# Nanobody variants against a DUF3303 domain-containing protein

The target was a DUF3303 domain-containing protein from the Terrabacteria group.

Target sequence: MATYLVVHTPREEDGDEARPSSRVRALAERHGGEEARPRWIRAWSPDLHDERIFSLWEAVNADEILKTIASFGFLDTMDAHPVNVREWGPSDVLAVDPE

Starting nanobody, numbered sequentially along the chain: QVQLVESGGALVQPGGSLRLSCAASGFSISDNFMRWYRQAPGKEREWVATIDLRNGDTAYEDSVKGRFTISRDDARNTVYLQMNSLKPEDTAVYYCAKAERRFGLGWQITSWGQGTQVTVSS

Backbone model:
Amino acid sequence: MATYLVVHTPREEDGDEARPSSRVRALAERHGGEEARPRWIRAWSPDLHDERIFSLWEAVNADEILKTIASFGFLDTMDAHPVNVREWGPSDVLAVDPE
Amino acid sequence: QVQLVESGGALVQPGGSLRLSCAASGFSISDNFMRWYRQAPGKEREWVATIDLRNGDTAYEDSVKGRFTISRDDARNTVYLQMNSLKPEDTAVYYCAKAERRFGLGWQITSWGQGTQVTVSS
């Protein structure tokens, strides 16, 4: 299992109409659990005028994520670019880096 | 339980002003997008204004830009729509909405208010 950051970029400008959230709910139900494969962990939406989405996944490989996203129809209007990542933060720096 | 309650709709003359309120309960508005919509008789519900409460950014539909202002009061967990220079075409039921930007096209509304009637008539 590896960690992926996925950058979702819309191919078309968003519409102003409200839309049901049923596909996103289905994704959460099927892929949000700790045993899900691939596993969707989290997503971030930037500010009002940046329509990209960032999502965090655990998966065997990037293709597994792309197939899953496609099966929910999310590649119909957005490109998705998975990037294999290694997470690190302040506690990692403070534990190992010299003063 | 998430609830949104609009108030402040009234009958006003053209050129008049109104302030609509949207009181939220069951969640904090401060981490959310909040949007105003309106629905005129015989028409589909249309977007009016958006506020991103994380950073204060706003956006408006072209026909209301410069006349309408969306704002917030975090202490009261309330979003407002100040409507100035009102026109007969602004006549509609106004709805507030808790919104998300998620996978797929457009805005995903997770909660709607019941609506408040605004009538602009001479």

All structures and binding effects here were computed rather than measured, and may not hold in reality.

## The target's Trp40 pocket and Leu48 loop

Trial 1 combined N55T and F103R. The binder's Asn55, in CDR2, grazed target Asp47, while Phe103, in CDR3, sat in a pocket formed by target His8, Val24, Leu27, Trp40, Ile53, Ser55 and Phe74. The variant scored below the starting design, which remained the incumbent, and could not be placed reliably on the target. Putting a charge into a largely hydrophobic pocket was the likelier cost, although neither substitution was tested alone.

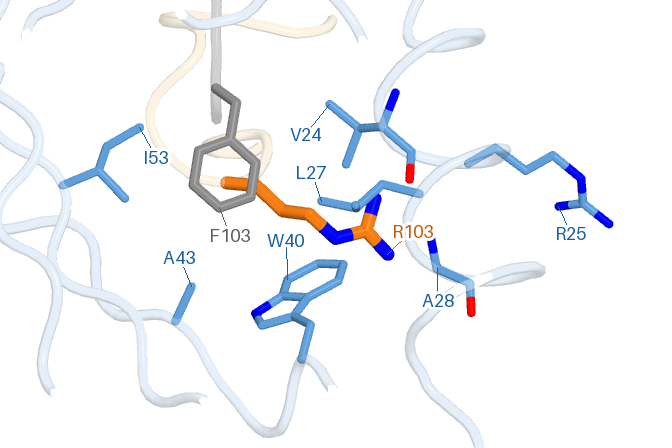
F103R laid onto the earlier design's pose, with the old side chain in gray, the new one in orange and target residues including Val24, Leu27, Trp40 and Ile53 in blue. Here and below, any dashes link polar atoms that lie close in one sampled model; some don't hold up in repeat predictions, and the text doesn't count them.

Trial 2 made G106Y and W107F in CDR3. Gly106 lay loosely against the target's Asp14–Arg19 stretch, and Trp107 rested on target Leu48 while forming a backbone hydrogen bond with target Arg19. The pair was predicted to bind worse. No dependable pose emerged, but the smaller ring at 107 may have covered Leu48 less well, or the tyrosine may have fitted poorly.

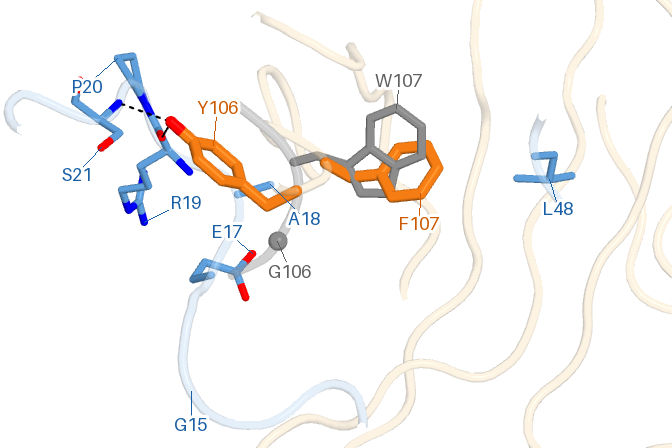
G106Y and W107F near target Glu17, Arg19 and Leu48.

In trial 3, F33Y altered a CDR1 ring lying against target Leu48, and F103H replaced the ring in the pocket. This variant came out behind in the prediction, with its placement uncertain. Both substitutions added polarity at hydrophobic contacts, plausibly making them costlier to bury.

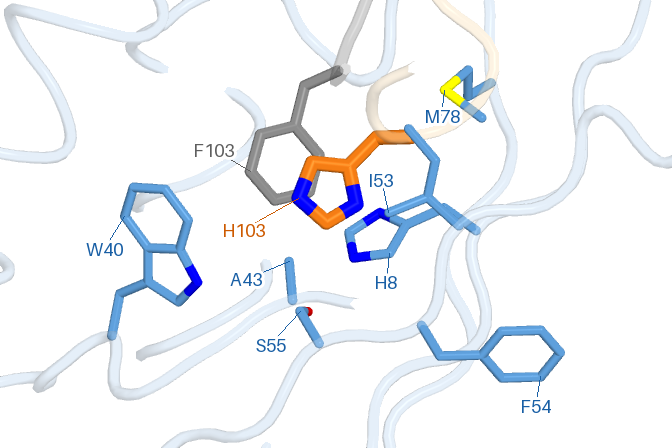
F103H overlaid on the earlier pose, among target His8, Trp40, Ile53 and Ser55.

Trial 4 tested R54F and T58N in CDR2. Arg54 hydrogen-bonded to the backbone of target Pro46, and Thr58 brushed target Leu48 and His49. The variant scored below the incumbent. Its contacts could not be trusted, but a phenylalanine side chain cannot donate arginine's hydrogen bond, which may have mattered.

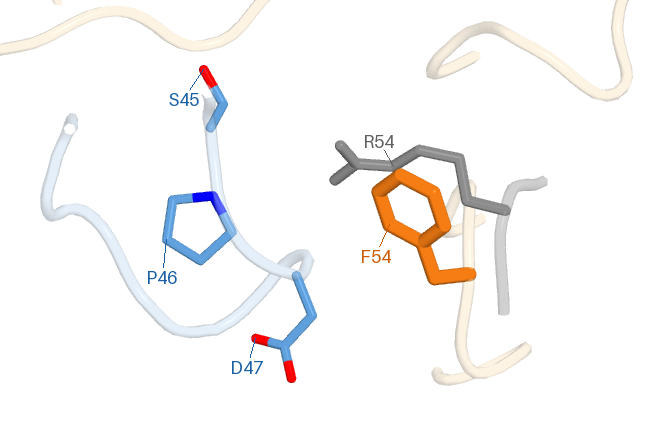
R54F overlaid on the earlier pose, beside target Ser45, Pro46 and Asp47.

Trial 5 paired F33A with R102F, replacing the binder's Phe33 against target Leu48 and its CDR3 Arg102 against target Val24. Predicted binding was worse, and the pose was unresolved. Alanine probably left Leu48 less covered, though the loss of arginine could also have been responsible.

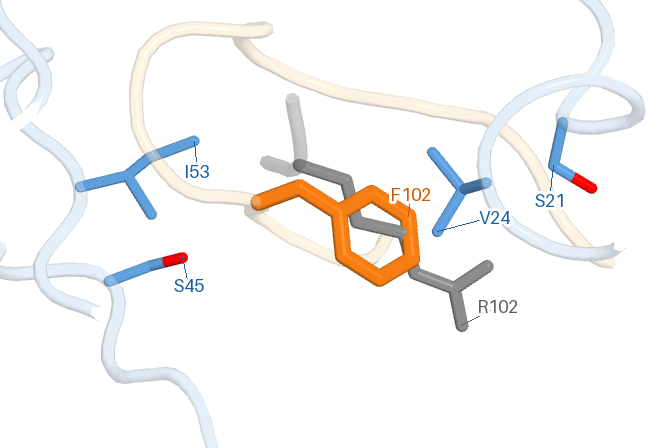
R102F overlaid on the earlier pose, near target Ser21, Val24 and Ile53.

Trial 6 introduced D52L and R101Q. The binder's Asp52, in CDR2, hydrogen-bonded to the backbone of target Leu48. Its Arg101, in CDR3, leaned on target Glu51 and bonded through its own backbone to target Ser45. The variant fell behind in the prediction and found no clear binding mode. Removing a hydrogen-bonding group and a positive charge may have spoiled the match to this acidic loop.

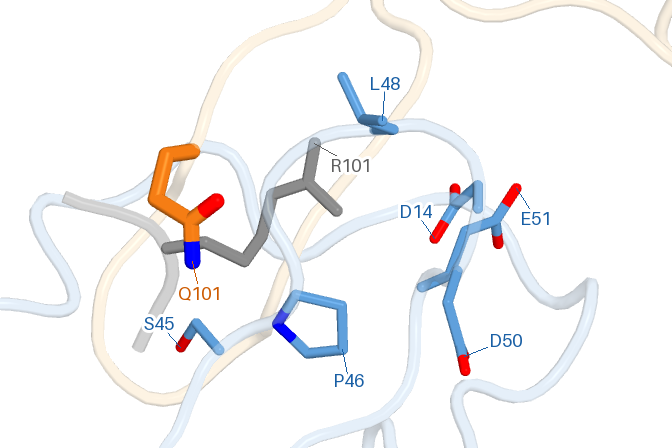
R101Q with target Ser45, Leu48, Asp50 and Glu51.

## CDR3 and the target's charged loops

Trial 7 made L105R and G106K. The binder's Leu105 touched target Thr77 and made a backbone hydrogen bond to target Arg19, while Gly106 only skimmed the target's Asp14–Arg19 stretch. The variant scored above the incumbent, and both substitutions were carried forward.

Arg105 lay against target Gly15, Glu17 and Thr77, forming a salt bridge with Glu17, and Lys106 formed one with target Glu51. The binder's Arg101 gained contact with target Leu48 and a hydrogen bond to the backbone of target Asp47. The like-charge approach to Asp47 shifted from binder Asp57 to Asp52. Charge complementarity probably helped, but the credit could not be divided between the substitutions.

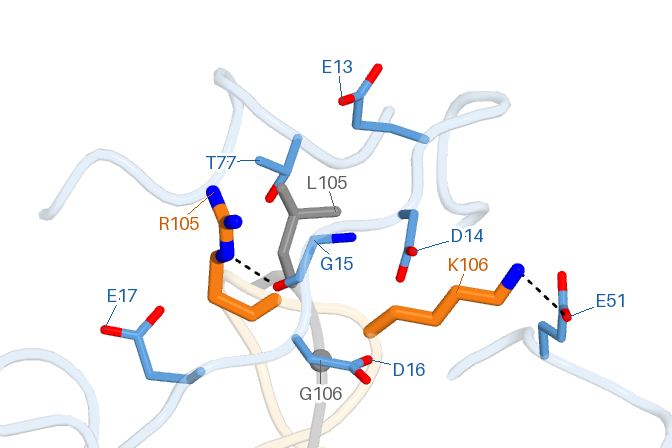
L105R and G106K among target Gly15, Glu17, Glu51 and Thr77.

Trial 8 combined R105Y, at the arginine bridging to target Glu17, with T110R, at a CDR3 threonine that grazed target Pro20. The pair came out ahead in the prediction and became the incumbent. Tyr105 rested against target Arg19 and Thr77, while Arg110 made no lasting contact. The Glu17 salt bridge was therefore dispensable in this setting. Aromatic packing may have compensated, or moving the positive charge to 110 may have helped indirectly.

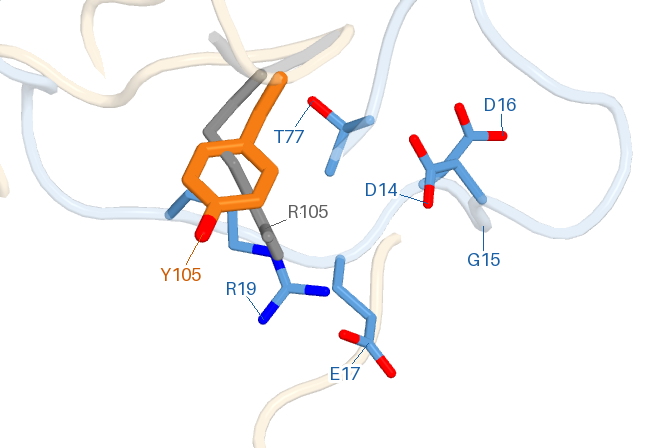
R105Y beside target Glu17, Arg19 and Thr77.

## The binder's CDR3 arginines and their neighbors

Trial 9 tested R102K alone. In the incumbent, Arg102 made only glancing contact with target Val24, Ile53 and Met78. The variant was predicted to bind far worse and had no reliable pose. Since lysine kept the charge, arginine's reach or its flat guanidinium group seemed important, perhaps for shaping CDR3. The sparse contacts did not explain so large a loss.

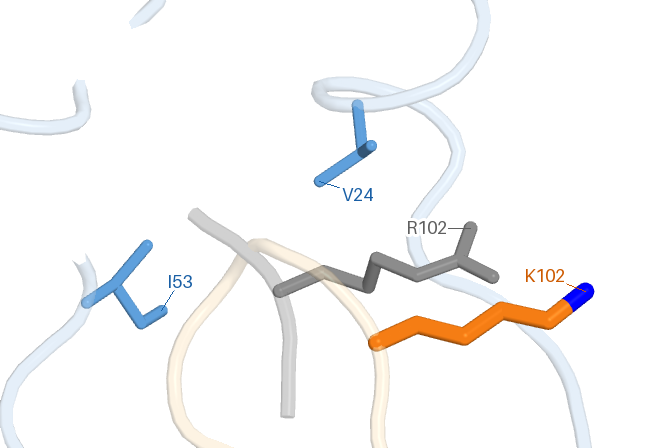
R102K near target Val24 and Ile53.

Trial 10 joined R35Y to R102W. The binder's Arg35, in CDR1, formed a salt bridge with target Asp16, and Arg102 skimmed target Val24, Ile53 and Met78. The variant scored far below the incumbent, and its position on the target was uncertain. Tyrosine could not keep the salt bridge, although trial 9 suggested that losing Arg102 might have been enough.

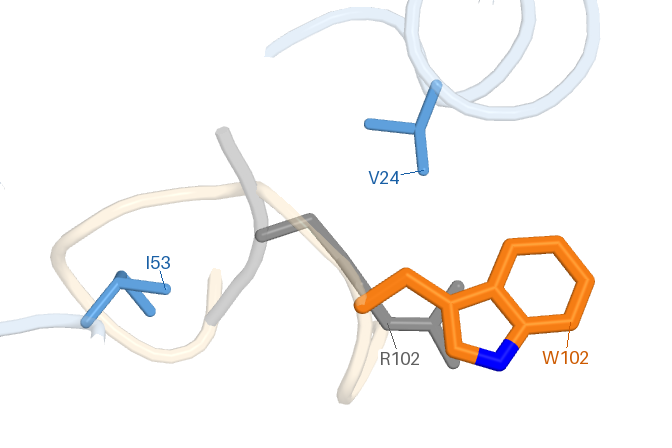
R102W near target Val24 and Ile53.

In trial 11, Y105D replaced the binder ring lying against target Arg19 and Thr77. It came out behind in the prediction. Asp105 formed salt bridges with target Arg19 and Arg23, and binder Arg110 gained a hydrogen bond to target Ser21, but the Thr77 contact disappeared. The new ion pairs apparently did not repay the lost packing, and extra negative charge may have suited this acidic target poorly.

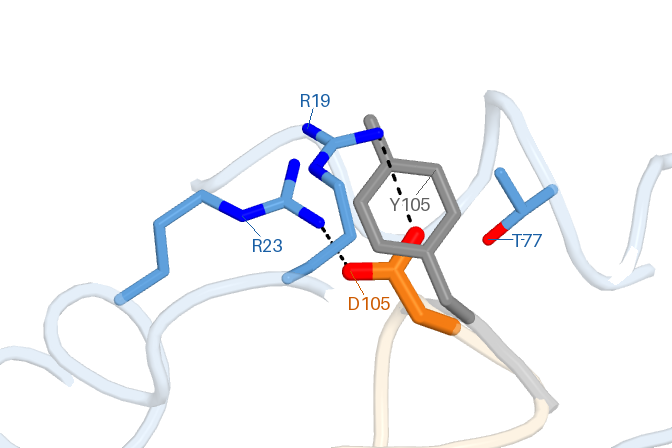
Y105D with target Arg19, Arg23 and Thr77.

Trial 12 made R101M and R102M. By then, binder Arg101 hydrogen-bonded to the backbones of target Asp47, Leu48 and Asp50, alongside its contacts with Ser45 and Glu51. Arg102 still lay lightly against target Val24, Ile53 and Met78. Predicted binding was far worse, with no trustworthy pose. Methionine offers a long side chain without arginine's hydrogen-bond donors, so the network at 101 was probably lost. That cost could not be separated from the change at 102.

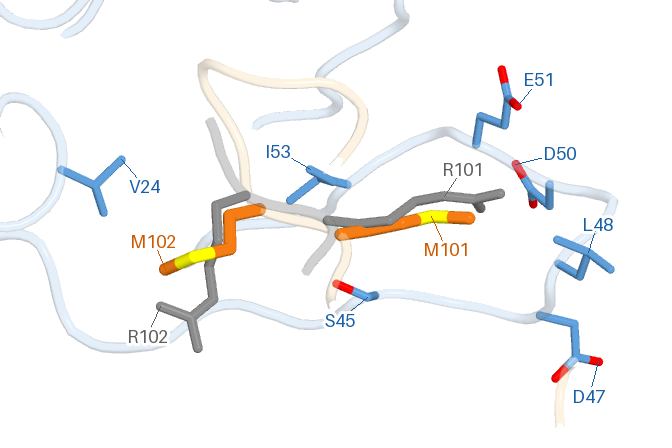
R101M and R102M among target Val24, Asp47, Leu48, Asp50 and Glu51.

Trial 13 tested R110H, at a binder residue with no persistent target contact. It scored above the incumbent and was kept. His110 made no persistent contact either, so the interface offered no direct explanation. An effect on the conformation of CDR3 was one possibility.

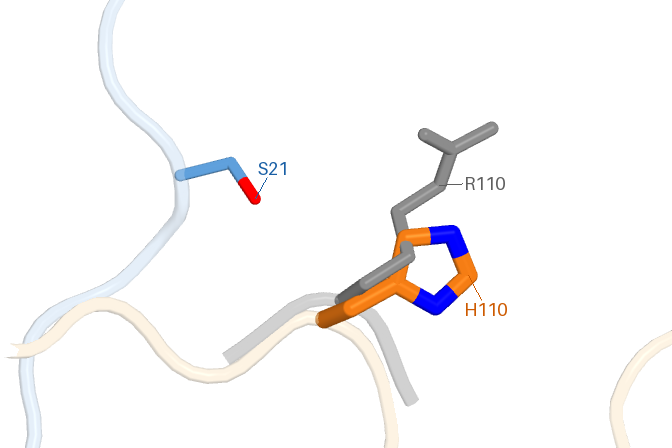
R110H near target Ser21.

## Around target Asp16, Leu48 and Thr77

Trial 14 paired R35S with Q108I. The binder's Arg35 bridged to target Asp16, and Gln108, in CDR3, brushed target Arg19 and Ser21. The pair came out far behind in the prediction. Ser35 had no stable partner, and Ile108 only grazed target Glu17 and Arg19. Binder Ala59 gained contact with target Leu48, but Asp52 lost its hydrogen bond there, and binder Arg101 and Tyr105 lost their packing against target Glu51 and Thr77, respectively. Removing the salt bridge may have let the binder shift, though Q108I could have contributed.

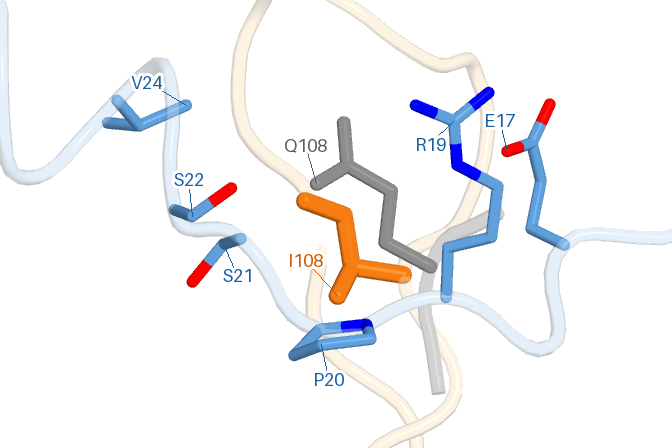
Q108I beside target Glu17, Arg19 and Ser21.

Trial 15 introduced D52E and G104S. Binder Asp52 touched target Leu48 and bonded to its backbone, while the backbone of Gly104, in CDR3, bonded to target Thr77. The variant scored far below the incumbent. Glu52 kept the hydrogen bond without the packing, and Ser104 lost the Thr77 bond. Binder Phe103 parted from target Trp40, binder Asp57 from target His49, and binder Arg101 lost its bond to target Asp47. New contacts, from binder Ala59 to target Leu48 and binder Tyr105 to target Pro10 and Met78, did not compensate. The longer acid or the loss of glycine's flexibility may have displaced the loops.

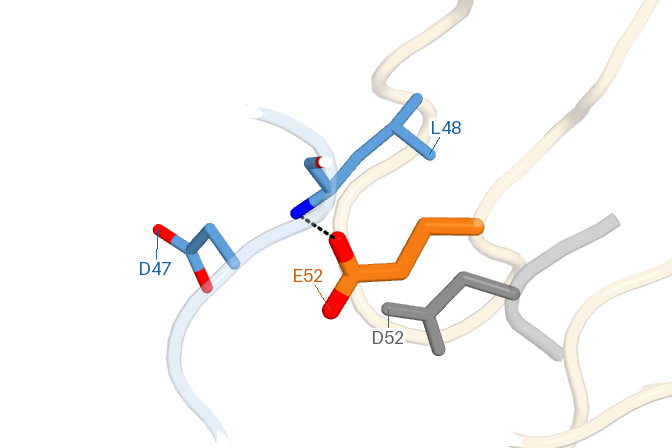
D52E beside target Asp47 and Leu48.

Trial 16 made G104F and Y105R, changing the binder glycine bonded to target Thr77 and the tyrosine resting on it. The variant was predicted to bind far worse. Phe104 kept the backbone bond and reached into the pocket used by binder Phe103. Arg105 retained the Thr77 contact, bridged to target Asp14 and bonded to the backbone of target Gly15. However, binder Asp52 and Arg101 lost their hydrogen bonds to target Leu48, and binder Asp57 left target His49. Accommodating another ring at the pocket may have pulled the binder away from that loop.

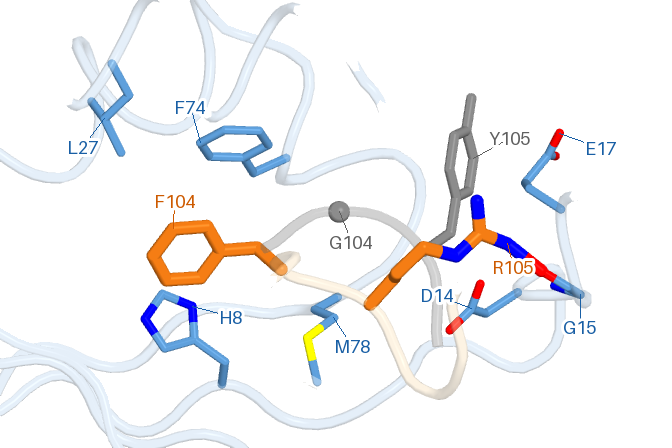
G104F and Y105R among target His8, Asp14, Gly15, Leu27 and Phe74.

Trial 17 combined D52E and Y105F, at binder residues lying against target Leu48 and Thr77, respectively. It finished far behind in the prediction. Glu52 kept the Leu48 backbone bond and touched target Asp47 and Leu48, while Phe105 contacted target Glu17, Arg19 and Thr77. Binder Arg101 gained packing against target Ser45 but lost its bond to Asp47, as in trial 15. That shared loss hinted that glutamate disturbed this acidic loop, although a role for the tyrosine hydroxyl was not excluded.

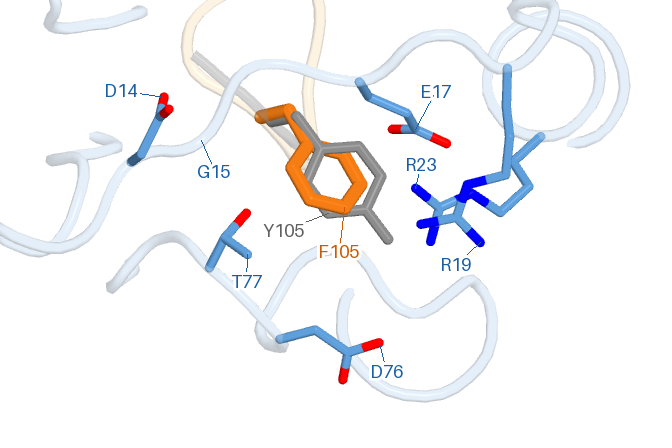
Y105F with target Glu17, Arg19 and Thr77.

## The whole interface

The best design was the incumbent from trial 13, carrying L105Y, G106K and T110H relative to the start. It scored far above the starting design, and its interface was predicted with moderate confidence.

Final sequence: QVQLVESGGALVQPGGSLRLSCAASGFSISDNFMRWYRQAPGKEREWVATIDLRNGDTAYEDSVKGRFTISRDDARNTVYLQMNSLKPEDTAVYYCAKAERRFGYKWQIHSWGQGTQVTVSS

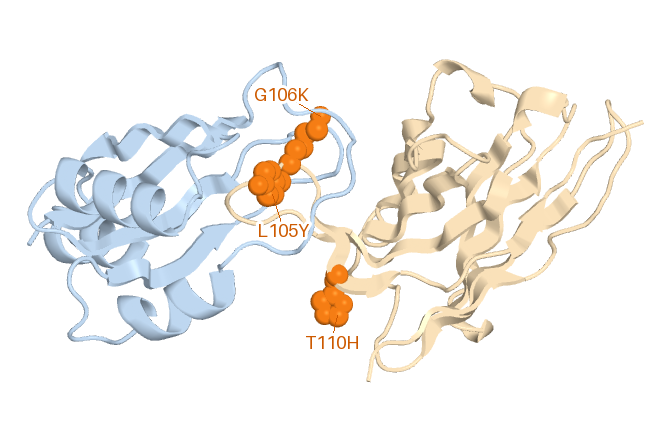
The final complex, with the target in pale blue, the binder in pale orange and the side chains that differ from the start as orange spheres.

The predictions favored a binder that combined hydrophobic packing with well-placed positive charge. In CDR3, that meant phenylalanine at 103 in the target's Trp40 pocket, arginine at 101 bonding to the backbone of the target's Asp47–Asp50 loop, and arginine at 102, where even lysine scored far lower. Glycine at 104 and tyrosine at 105 engaged target Thr77, and lysine at 106 paired with target Glu51. Histidine was preferred to arginine at 110 for no visible reason. Outside CDR3, the favored design kept Phe33 and the short acid Asp52 against target Leu48, which binder Trp107 also covered, and Arg35 opposite target Asp16.

The predictions disfavored an acid at 105, even when it made salt bridges. They also went against variants with polar or charged residues at 103, larger residues at 104, glutamate at 52, or replacements for Phe33, Arg35, Arg54, Arg101 or Trp107, though those lessons came from paired substitutions and were less certain. Overall, they favored adding contacts only while the hydrogen bonds to the target's Leu48 loop stayed intact.